Researcher: The target is the copper chaperone CopZ: MEKAILKVEGMSCSHCEKAVKNAAGSIDGVKSVEVDLSAKTVTVEYDPNAASLDAICDAIEDQGYDVERP

The starting antibody Fv, with its heavy (H:) and light (L:) chains each numbered sequentially, is: VH: QVQLVQSGGGVVQPRRSLRLSCAASGFTFSDSYMHWVRQAPGKGLEWVAVINLDGSEKYYADSVKGRFTVSRDNSKNTLYLQMNSLRAEDTSVYYCARQETVTGNIYANRRGFDTWGQGTLVTVSS VL: QPVLTQPPSASGSPGQRVTISCSGSSSNIGKQRVNWYQQLPGTAPKLLIYSNNRRPSGVPDRFSGSKSGTSASLAISGLQSEDEAVYYCAAKEGFGSADIVFGGGTKLTVL

Predicted complex (target, then binder):
């Protein structure tokens, strides 16, 4: 399991939090998704053999947010 | 049929104003980010401006900031570019372009500009 | 001045494969998705490739895109005379920016 903290622009409300958690959390190999609206971060725990960080970032961007890729 | 039809170009003197229009049809206009891109004669493409779905967020290239204003009227399916304090270097073909998106991330260039207007020439000449 | 660097010209014979490069930085091409546009003479640009390597409906599969590091590439296989055009790469300037940056364009001549 690896853990990544992603900076994300455009999240402003609890609806945004749910959308991000659902999108990133639906990727096979993602164990947990935590959103911190005040810090503008999304923390993901994932199996790097089953999921890629790029795919996780893509899923968040597909919800309409800008993600700074590591 | 997705279509963007432009109007409003012409020849104007420096320091005057001009407004460009871009009429959309064949898609839900209010679901798309809209952009302006210009091309000086014989030159490459230059991004000018973007406006989000409801017009509450607008961003501009440094070269036009403070002089140009992008706006939209979703009830008329029309995008506008108000160009004030025009300069000779603003002479270009101006394109409107749609960025199709499923949600409103103005910062992402995920789908690119999938529909373009036909272009409108603006010539700034004394 | 263009943030993305493209060769000003490229050429190939019918049936051949041509590649067009696009060089940028870690903040744009390195971390952002790259789109490609085709501009035929006297026409508006047309989206050719989006998200580095995806083709919109109606774009033939002989057009392909790729990205590695801070560079992107457009490949055209089975070159045809109607491919004669100017090709532009584009990307977001960086994280938290709404700005789109274009390459300077590559004029492709079919010999």
């Amino acid at each position: 399991m690896e853990k990544a903290i992603l900076k994300v622009e455009g999240m402003s409300c609890s609806h945004c939090e749910k959308a991000v958690k659902n999108a990133a959390g639906s990727i096979d190999g993602v164990k947990s998704v935590e959103v911190d609206l005040s810090a503008k971060t999304v923390t993901v725990e994932y199996d790097p053999n089953a999921a890629s960080l790029d795919a996780i970032c893509d899923a968040i961007e597909d919800q309409g947010y800008d993600v700074e890729r590591p | 049929q997705v279509q963007l039809v432009q109007s409003g170009g012409g020849v104007v003197q420096p320091r005057r104003s001009l407004r460009l229009s871009c009429a959309a049809s064949g898609f839900t206009f209010s679901d798309s980010y809209m952009h302006w891109v210009r091309q000086a004669p014989g030159k490459g493409l230059e991004w000018v401006a973007v406006i989000n779905l409801d017009g509450s967020e607008k961003y501009y290239a440094d070269s036009v900031k403070g002089r140009f204003t992008v706006s939209r009227d979703n009830s008329k399916n029309t995008l506008y570019l108000q160009m004030n304090s025009l300069r000779a270097e603003d002479t270009s073909v101006y394109y409107c372009a749609r960025q199709e998106t499923v949600t409103g991330n103005i910062y992402a260039n995920r789908r690119g500009f999938d529909t373009w207007g036909q272009g409108t020439l603006v010539t700034v000449s004394s | 001045q263009p943030v993305l660097t493209q060769p000003p010209s490229a050429s190939g014979s019918p049936g051949q494969r041509v590649t067009i490069s696009c060089s940028g930085s870690s903040s744009n091409i390195g971390k952002q998705r790259v789109n490609w546009y085709q501009q035929l003479p006297g026409t508006a640009p047309k989206l050719l490739i989006y998200s580095n390597n995806r083709r919109p409906s109606g774009v033939p599969d002989r057009f392909s895109g790729s990205k590695s590091g801070t560079s992107a590439s457009l490949a055209i296989s089975g070159l045809q005379s109607e491919d004669e055009a100017v090709y532009y790469c584009a990307a977001k300037e960086g994280f938290g920016s709404a700005d789109i940056v274009f390459g300077g364009g590559t004029k492709l001549t079919v010999l």

Modeller: All structures and binding effects here are predictions from modelled interfaces, not measurements.

Researcher: What does H:Q99R do?

Modeller: It is predicted to be tolerated, with no real change. Neither glutamine nor arginine at this CDR-H3 position keeps steady contact with the target, so the added charge has no evident partner. The starting design remains the running best.

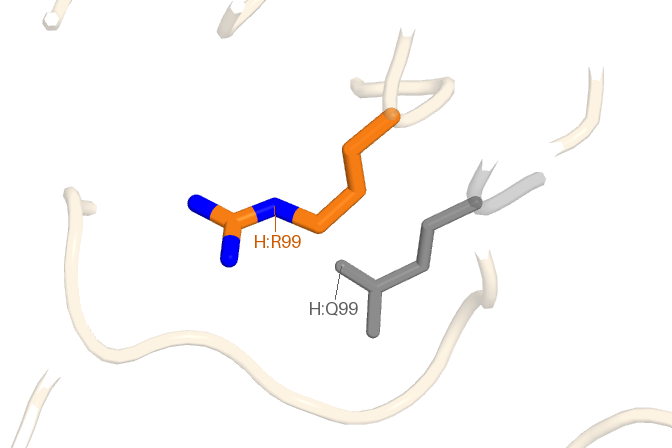
H:Q99R, with no target residue near enough to draw; close-ups show old side chains in gray, new ones in orange and target residues in blue. Here and below, any dashes link polar atoms that lie close in one sampled model; some don't hold up in repeat predictions, and the text doesn't count them.

Researcher: What about L:R33E, L:F95Q and L:S97T together?

Modeller: The variant is predicted to bind worse, and its placement is uncertain. L:R33 in CDR-L1 normally forms salt bridges with D58 and E61 on a target helix, which glutamate would probably repel. L:F95 in CDR-L3 lies against target K7, E9, D66, V67 and E68, while L:S97 has no steady partner. The three effects cannot be separated.

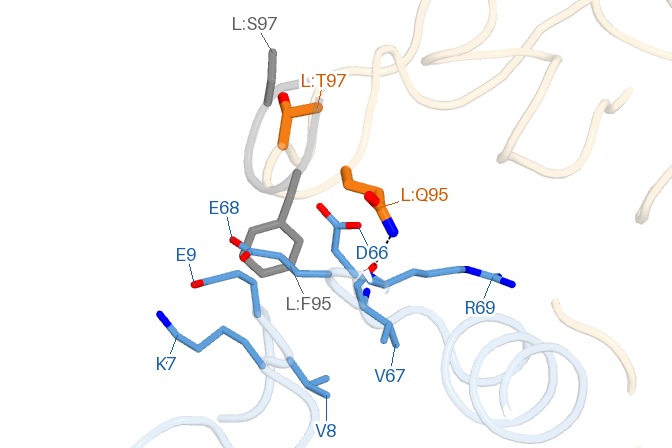
L:F95Q and L:S97T near target K7, E9 and D66 to R69.

Researcher: And H:R110Y with L:K31R and L:F95I?

Modeller: That comes out behind in the prediction, with no reliable pose. In the running best, H:R110 rests against target D62 and L:K31 hydrogen-bonds to the backbone of target R69. Losing a positive charge beside an acid, or the broad ring of L:F95, could each contribute.

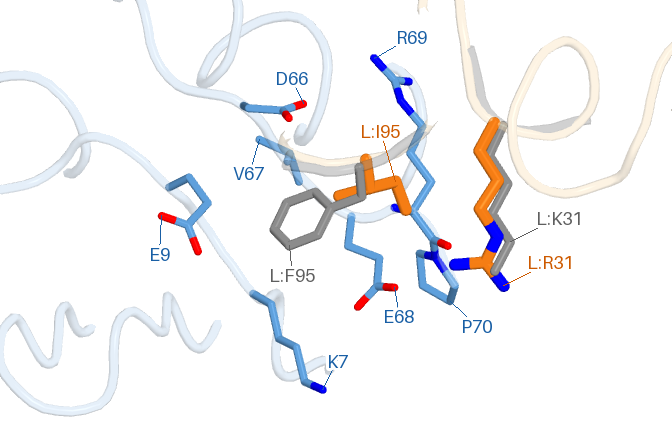
L:F95I and L:K31R overlaid on the earlier pose, near target K7, E9 and D66 to P70.

Researcher: How do H:T103G, H:G104E and H:Y107S fare?

Modeller: The modelled interaction gets stronger, making this the running best. In CDR-H3, H:Y107 lay against target E9 and D66, whereas serine hydrogen-bonds to D66. Glycine gives up the hydrogen bonds from H:T103 to the target's Q63 and G64 backbone, and H:E104 finds no steady partner. Nearby, H:A108 gains packing on target Y65 and H:N105 loses its hold on G64. The loop seems to resettle, though no single mutation can take the credit.

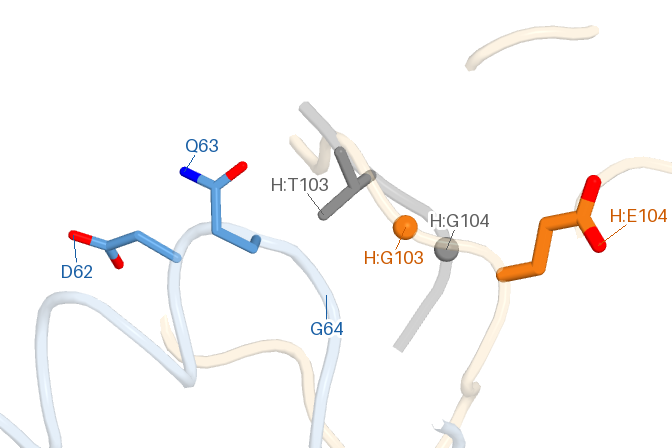
H:T103G and H:G104E beside target D62, Q63 and G64.

Researcher: What happens with L:G96K alone?

Modeller: It is predicted to diminish binding greatly. The backbone of L:G96 hydrogen-bonds to target D66, and the lysine variant has no dependable pose. A long side chain may be hard to accommodate in these surroundings.

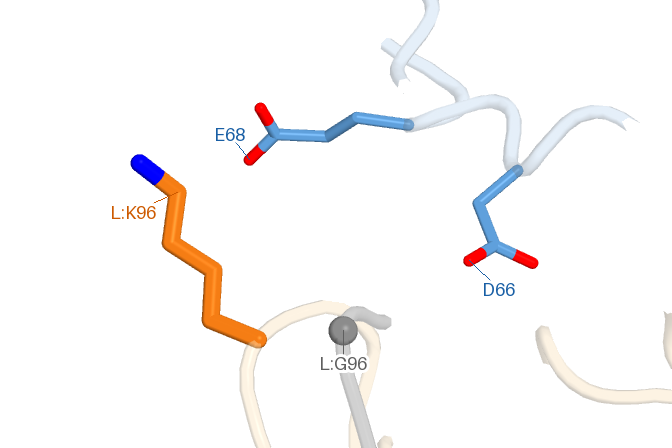
L:G96K near target D66 and E68.

Researcher: And L:G96K combined with H:N105T and H:R110P?

Modeller: This comes out ahead in the prediction, and all three are carried forward. L:K96 keeps the backbone bond to target D66 and adds packing and a salt bridge with E9. H:T105 trades the asparagine's bond to the target E9 backbone for glancing contacts. H:P110 grazes target E61 and D62, where the arginine no longer had steady contact. The heavy-chain changes may reshape CDR-H3 so that the lysine fits; its effect evidently depends on context.

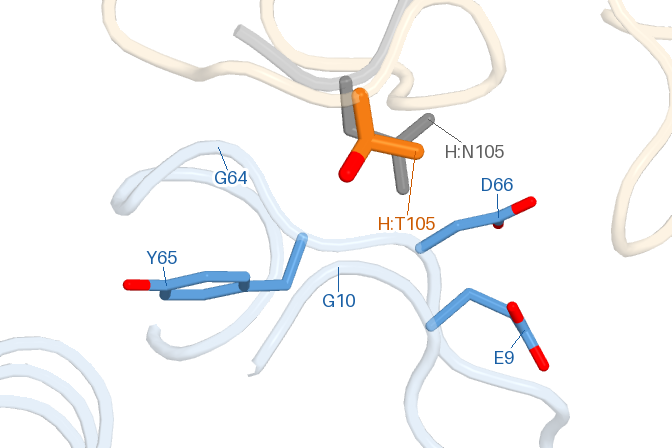
H:N105T among target E9, G10, G64, Y65 and D66.

Researcher: What about H:T105R, L:R33K and L:F95I?

Modeller: The modelled interaction gets much weaker, and no clear pose emerges. L:R33 now bridges to target D58, E61 and D62; lysine keeps the charge but lacks the broad guanidinium group suited to several acids at once. The variant also removes the L:F95 ring and lengthens the lightly touching H:T105, so the cause is unresolved.

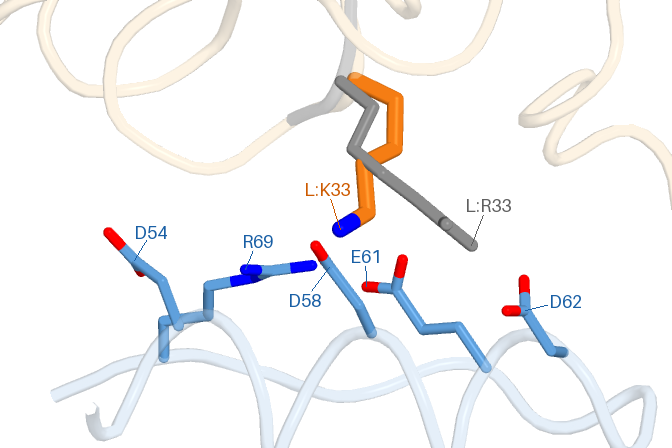
L:R33K overlaid on the earlier pose, near target D54, D58, E61, D62 and R69.

Researcher: How about H:E104M, H:P110A and L:F95L?

Modeller: They are predicted to be very damaging together, leaving the placement unsettled. H:E104 and H:P110 only brush the target, though proline may hold the loop in shape. Leucine keeps L:95 hydrophobic but may not cover the surface that phenylalanine does.

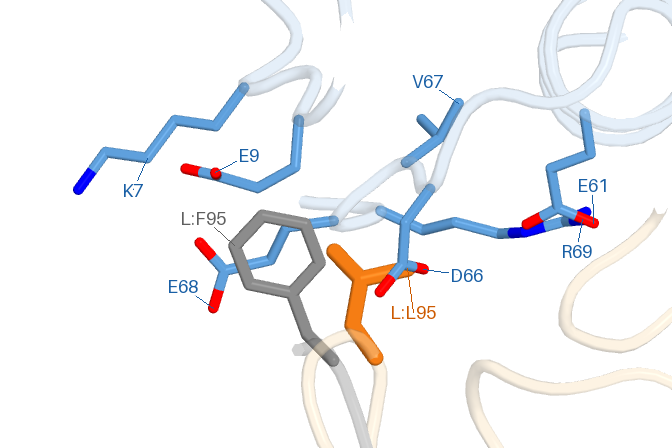
L:F95L overlaid on the earlier pose, near target K7, E9, E61 and D66 to R69.

Researcher: What if H:S107Y restores the original tyrosine?

Modeller: The variant is predicted to bind far worse, without a trustworthy pose. It removes the serine that hydrogen-bonds to target D66. Tyrosine fitted in the starting design, so the altered loops may now leave too little room for it.

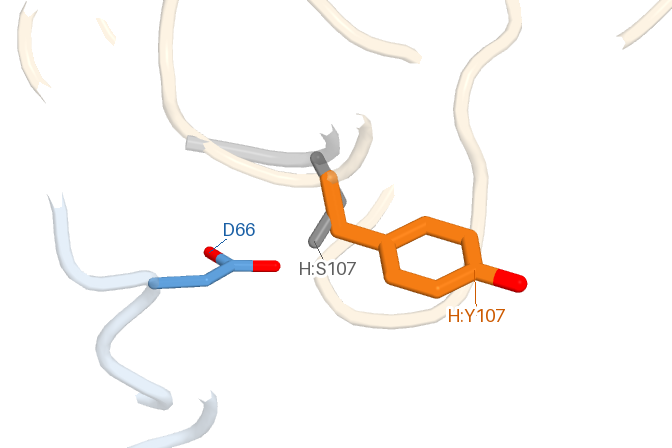
H:S107Y overlaid on the earlier pose, beside target D66.

Researcher: And H:A108S, L:K92H and L:K96R?

Modeller: The modelled interaction gets weaker. H:S108 hydrogen-bonds to target D66, replacing the alanine's packing on G64 and Y65. L:H92 loses the lysine's salt bridge to D66. L:R96 moves its salt bridge from target E9 to D66 and loses its backbone bond, while L:F95 slips off K7 and E9. The new bonds to D66 apparently fail to repay these losses.

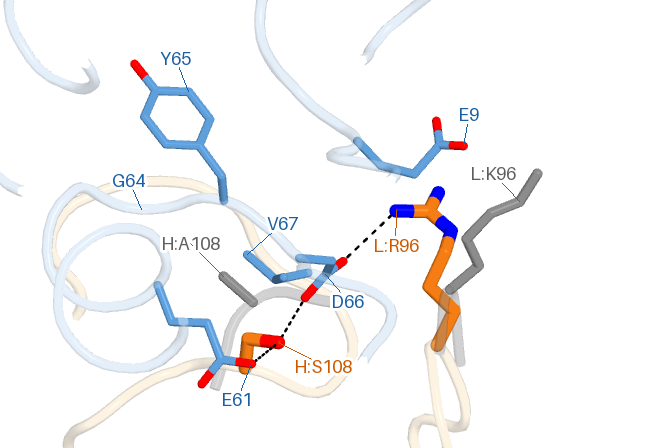
H:A108S and L:K96R with target E9, E61 and G64 to V67.

Researcher: What comes of H:V102M, H:G103M and L:R33Y?

Modeller: That falls far behind in the prediction, and its position on the target is unclear. Tyrosine cannot reproduce the salt bridges of L:R33. H:V102 packs against target Q63 and H:G103 skims Q63 and G64, so the methionines may also cause crowding.

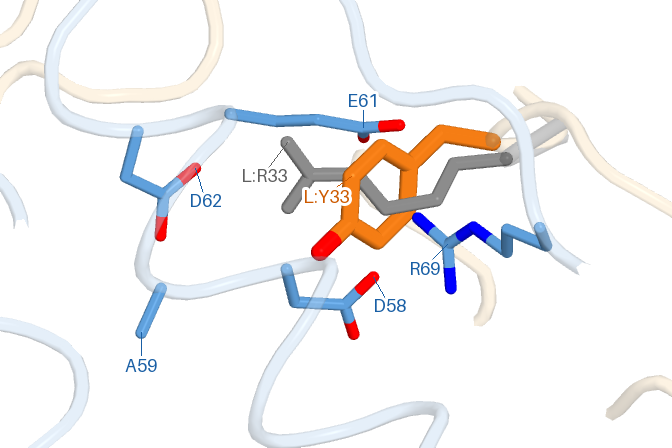
L:R33Y overlaid on the earlier pose, near target D58, A59, E61, D62 and R69.

Researcher: And the single reversion H:G103T?

Modeller: It is predicted to diminish binding sharply. Threonine packs on target G64, H:E104 and H:T105 gain backbone bonds to G64, and H:E104 meets Y65. However, L:F95 loses target K7 and L:K96 loses its backbone bond to D66. Local gains in CDR-H3 seem to come at the expense of CDR-L3's fit.

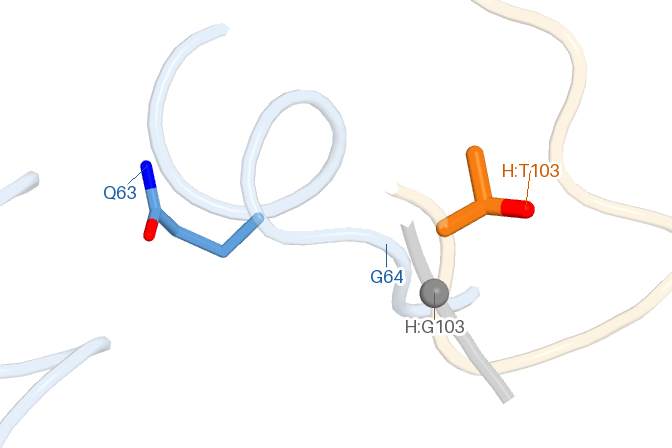
H:G103T beside target Q63 and G64.

Researcher: What about H:S107A, H:N109L and L:S97Y?

Modeller: The predicted interaction is much weaker, with no convincing pose. Alanine lacks the hydroxyl that H:S107 offers target D66. The other mutations put larger, less polar groups where H:N109 grazes target E61 and L:S97 grazes D66. Any of these could matter.

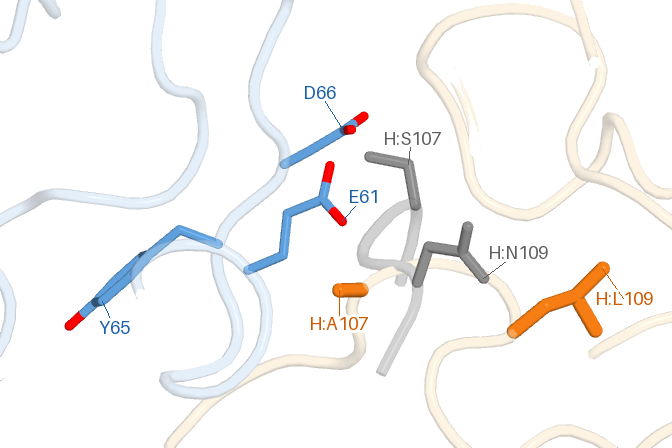
H:S107A and H:N109L overlaid on the earlier pose, near target E61, Y65 and D66.

Researcher: How does L:F95N do alone?

Modeller: It is predicted to be highly damaging, and the pose becomes uncertain. Phenylalanine spans the target's strand residue K7 and loop residues E9 and D66 to E68. Small, polar asparagine probably cannot fill that space.

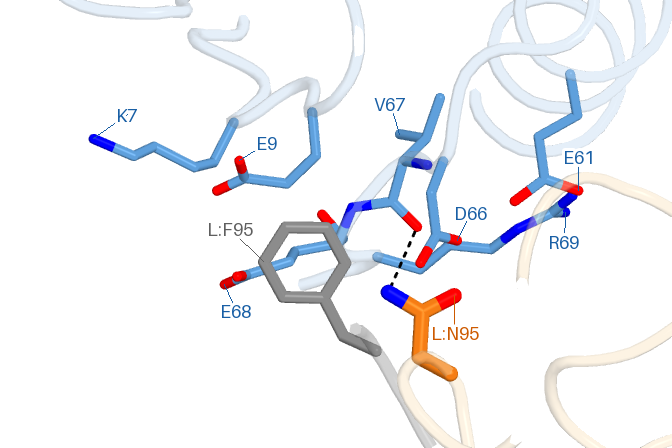
L:F95N near target K7, E9, E61 and D66 to R69.

Researcher: And L:F95K?

Modeller: This too is predicted to bind far worse, with no settled placement. Although the neighbouring target residues include three acids, positive charge does not substitute for the ring. The site probably rewards a flat surface against the target's backbone and side-chain carbons.

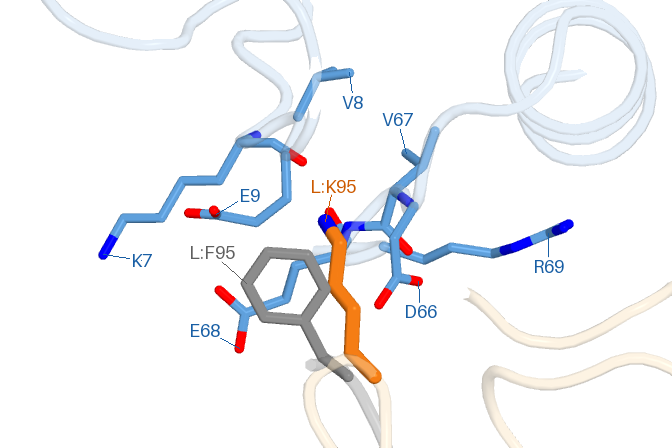
L:F95K overlaid on the earlier pose, near target K7 to E9 and D66 to R69.

Researcher: What about H:G103F, L:K92T and L:F95Q?

Modeller: The variant comes out far behind in the prediction and cannot be placed reliably. It adds bulk beside target Q63 and G64, removes the charge that L:K92 pairs with D66, and takes away the L:F95 ring. Each is a plausible cause.

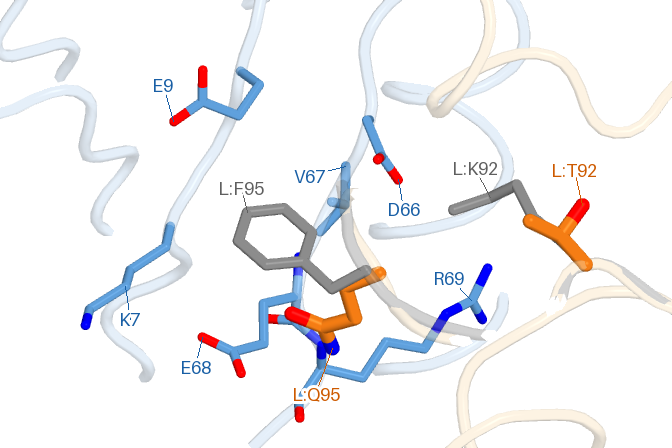
L:F95Q and L:K92T overlaid on the earlier pose, near target K7, E9 and D66 to R69.

Researcher: What does H:Y33F do?

Modeller: It is predicted to boost binding and joins the running best. The mutation removes a hydroxyl in CDR-H1, but neither residue steadily touches the target, so the contacts do not explain the gain.

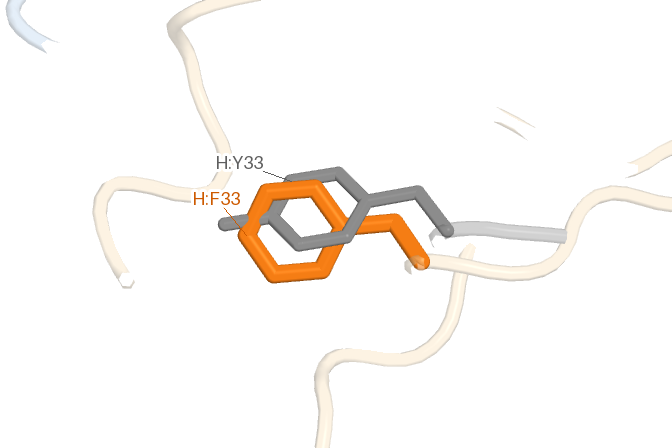
H:Y33F, with no target residue near enough to draw.

Researcher: And H:S107Y on that background?

Modeller: The modelled interaction again gets much weaker, with the pose in doubt. The serine's bond to target D66 is at stake as before, and H:Y33F does not make tyrosine acceptable.

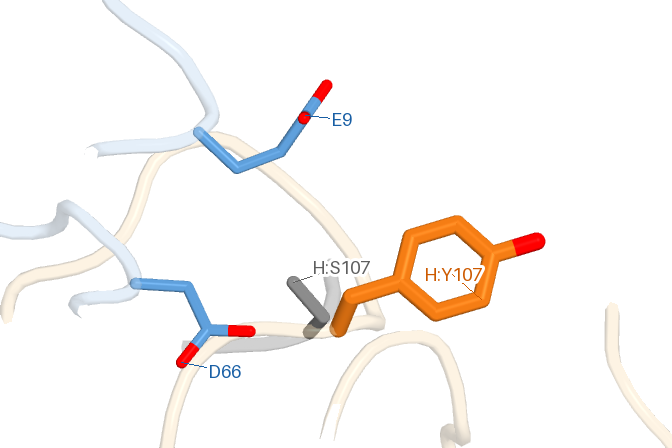
H:S107Y overlaid on the earlier pose, near target E9 and D66.

Researcher: Which design is best overall?

Modeller: The one carrying H:Y33F, H:T103G, H:G104E, H:N105T, H:Y107S, H:R110P and L:G96K. It has a confidently modelled interface and is predicted to bind far better than the start. Its sequence is: VH: QVQLVQSGGGVVQPRRSLRLSCAASGFTFSDSFMHWVRQAPGKGLEWVAVINLDGSEKYYADSVKGRFTVSRDNSKNTLYLQMNSLRAEDTSVYYCARQETVGETISANPRGFDTWGQGTLVTVSS VL: QPVLTQPPSASGSPGQRVTISCSGSSSNIGKQRVNWYQQLPGTAPKLLIYSNNRRPSGVPDRFSGSKSGTSASLAISGLQSEDEAVYYCAAKEGFKSADIVFGGGTKLTVL

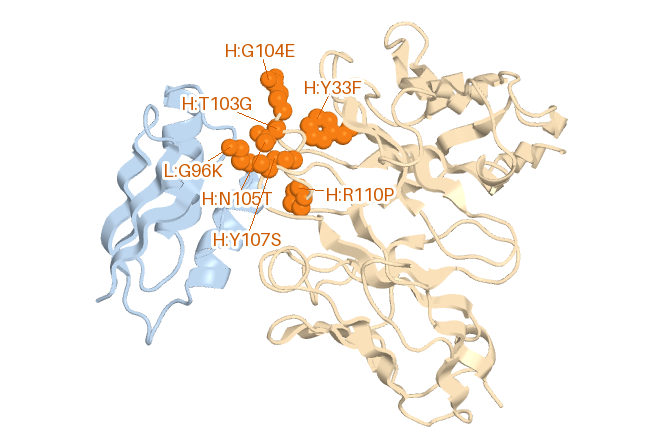
The final complex, with the target pale blue, the binder pale orange and side chains that differ from the start as orange spheres.

Researcher: What does this target want from a binder?

Modeller: The predictions favor positive charges facing its acids. L:R33 pairs with the target helix at D58, E61 and D62, helped by L:R54 at D62. L:K92 pairs with target D66, which also takes hydrogen bonds from H:S107 and the L:K96 backbone. Lysine at L:96, packed against target E9, is favored only alongside the accompanying CDR-H3 changes.

They also favor an aromatic ring at L:95, across target K7, E9 and D66 to E68, and compact CDR-H3 residues along Q63 to Y65. There H:V102 and H:A108 pack, H:T105 bonds to the G64 backbone, and H:103 is best left as glycine.

The clearest things to avoid in this design are asparagine or lysine at L:95, threonine at H:103 and tyrosine at H:107, each predicted to be very damaging alone. Replacing L:R33 or L:K92 also looks unfavorable, although that evidence comes only from combined mutations.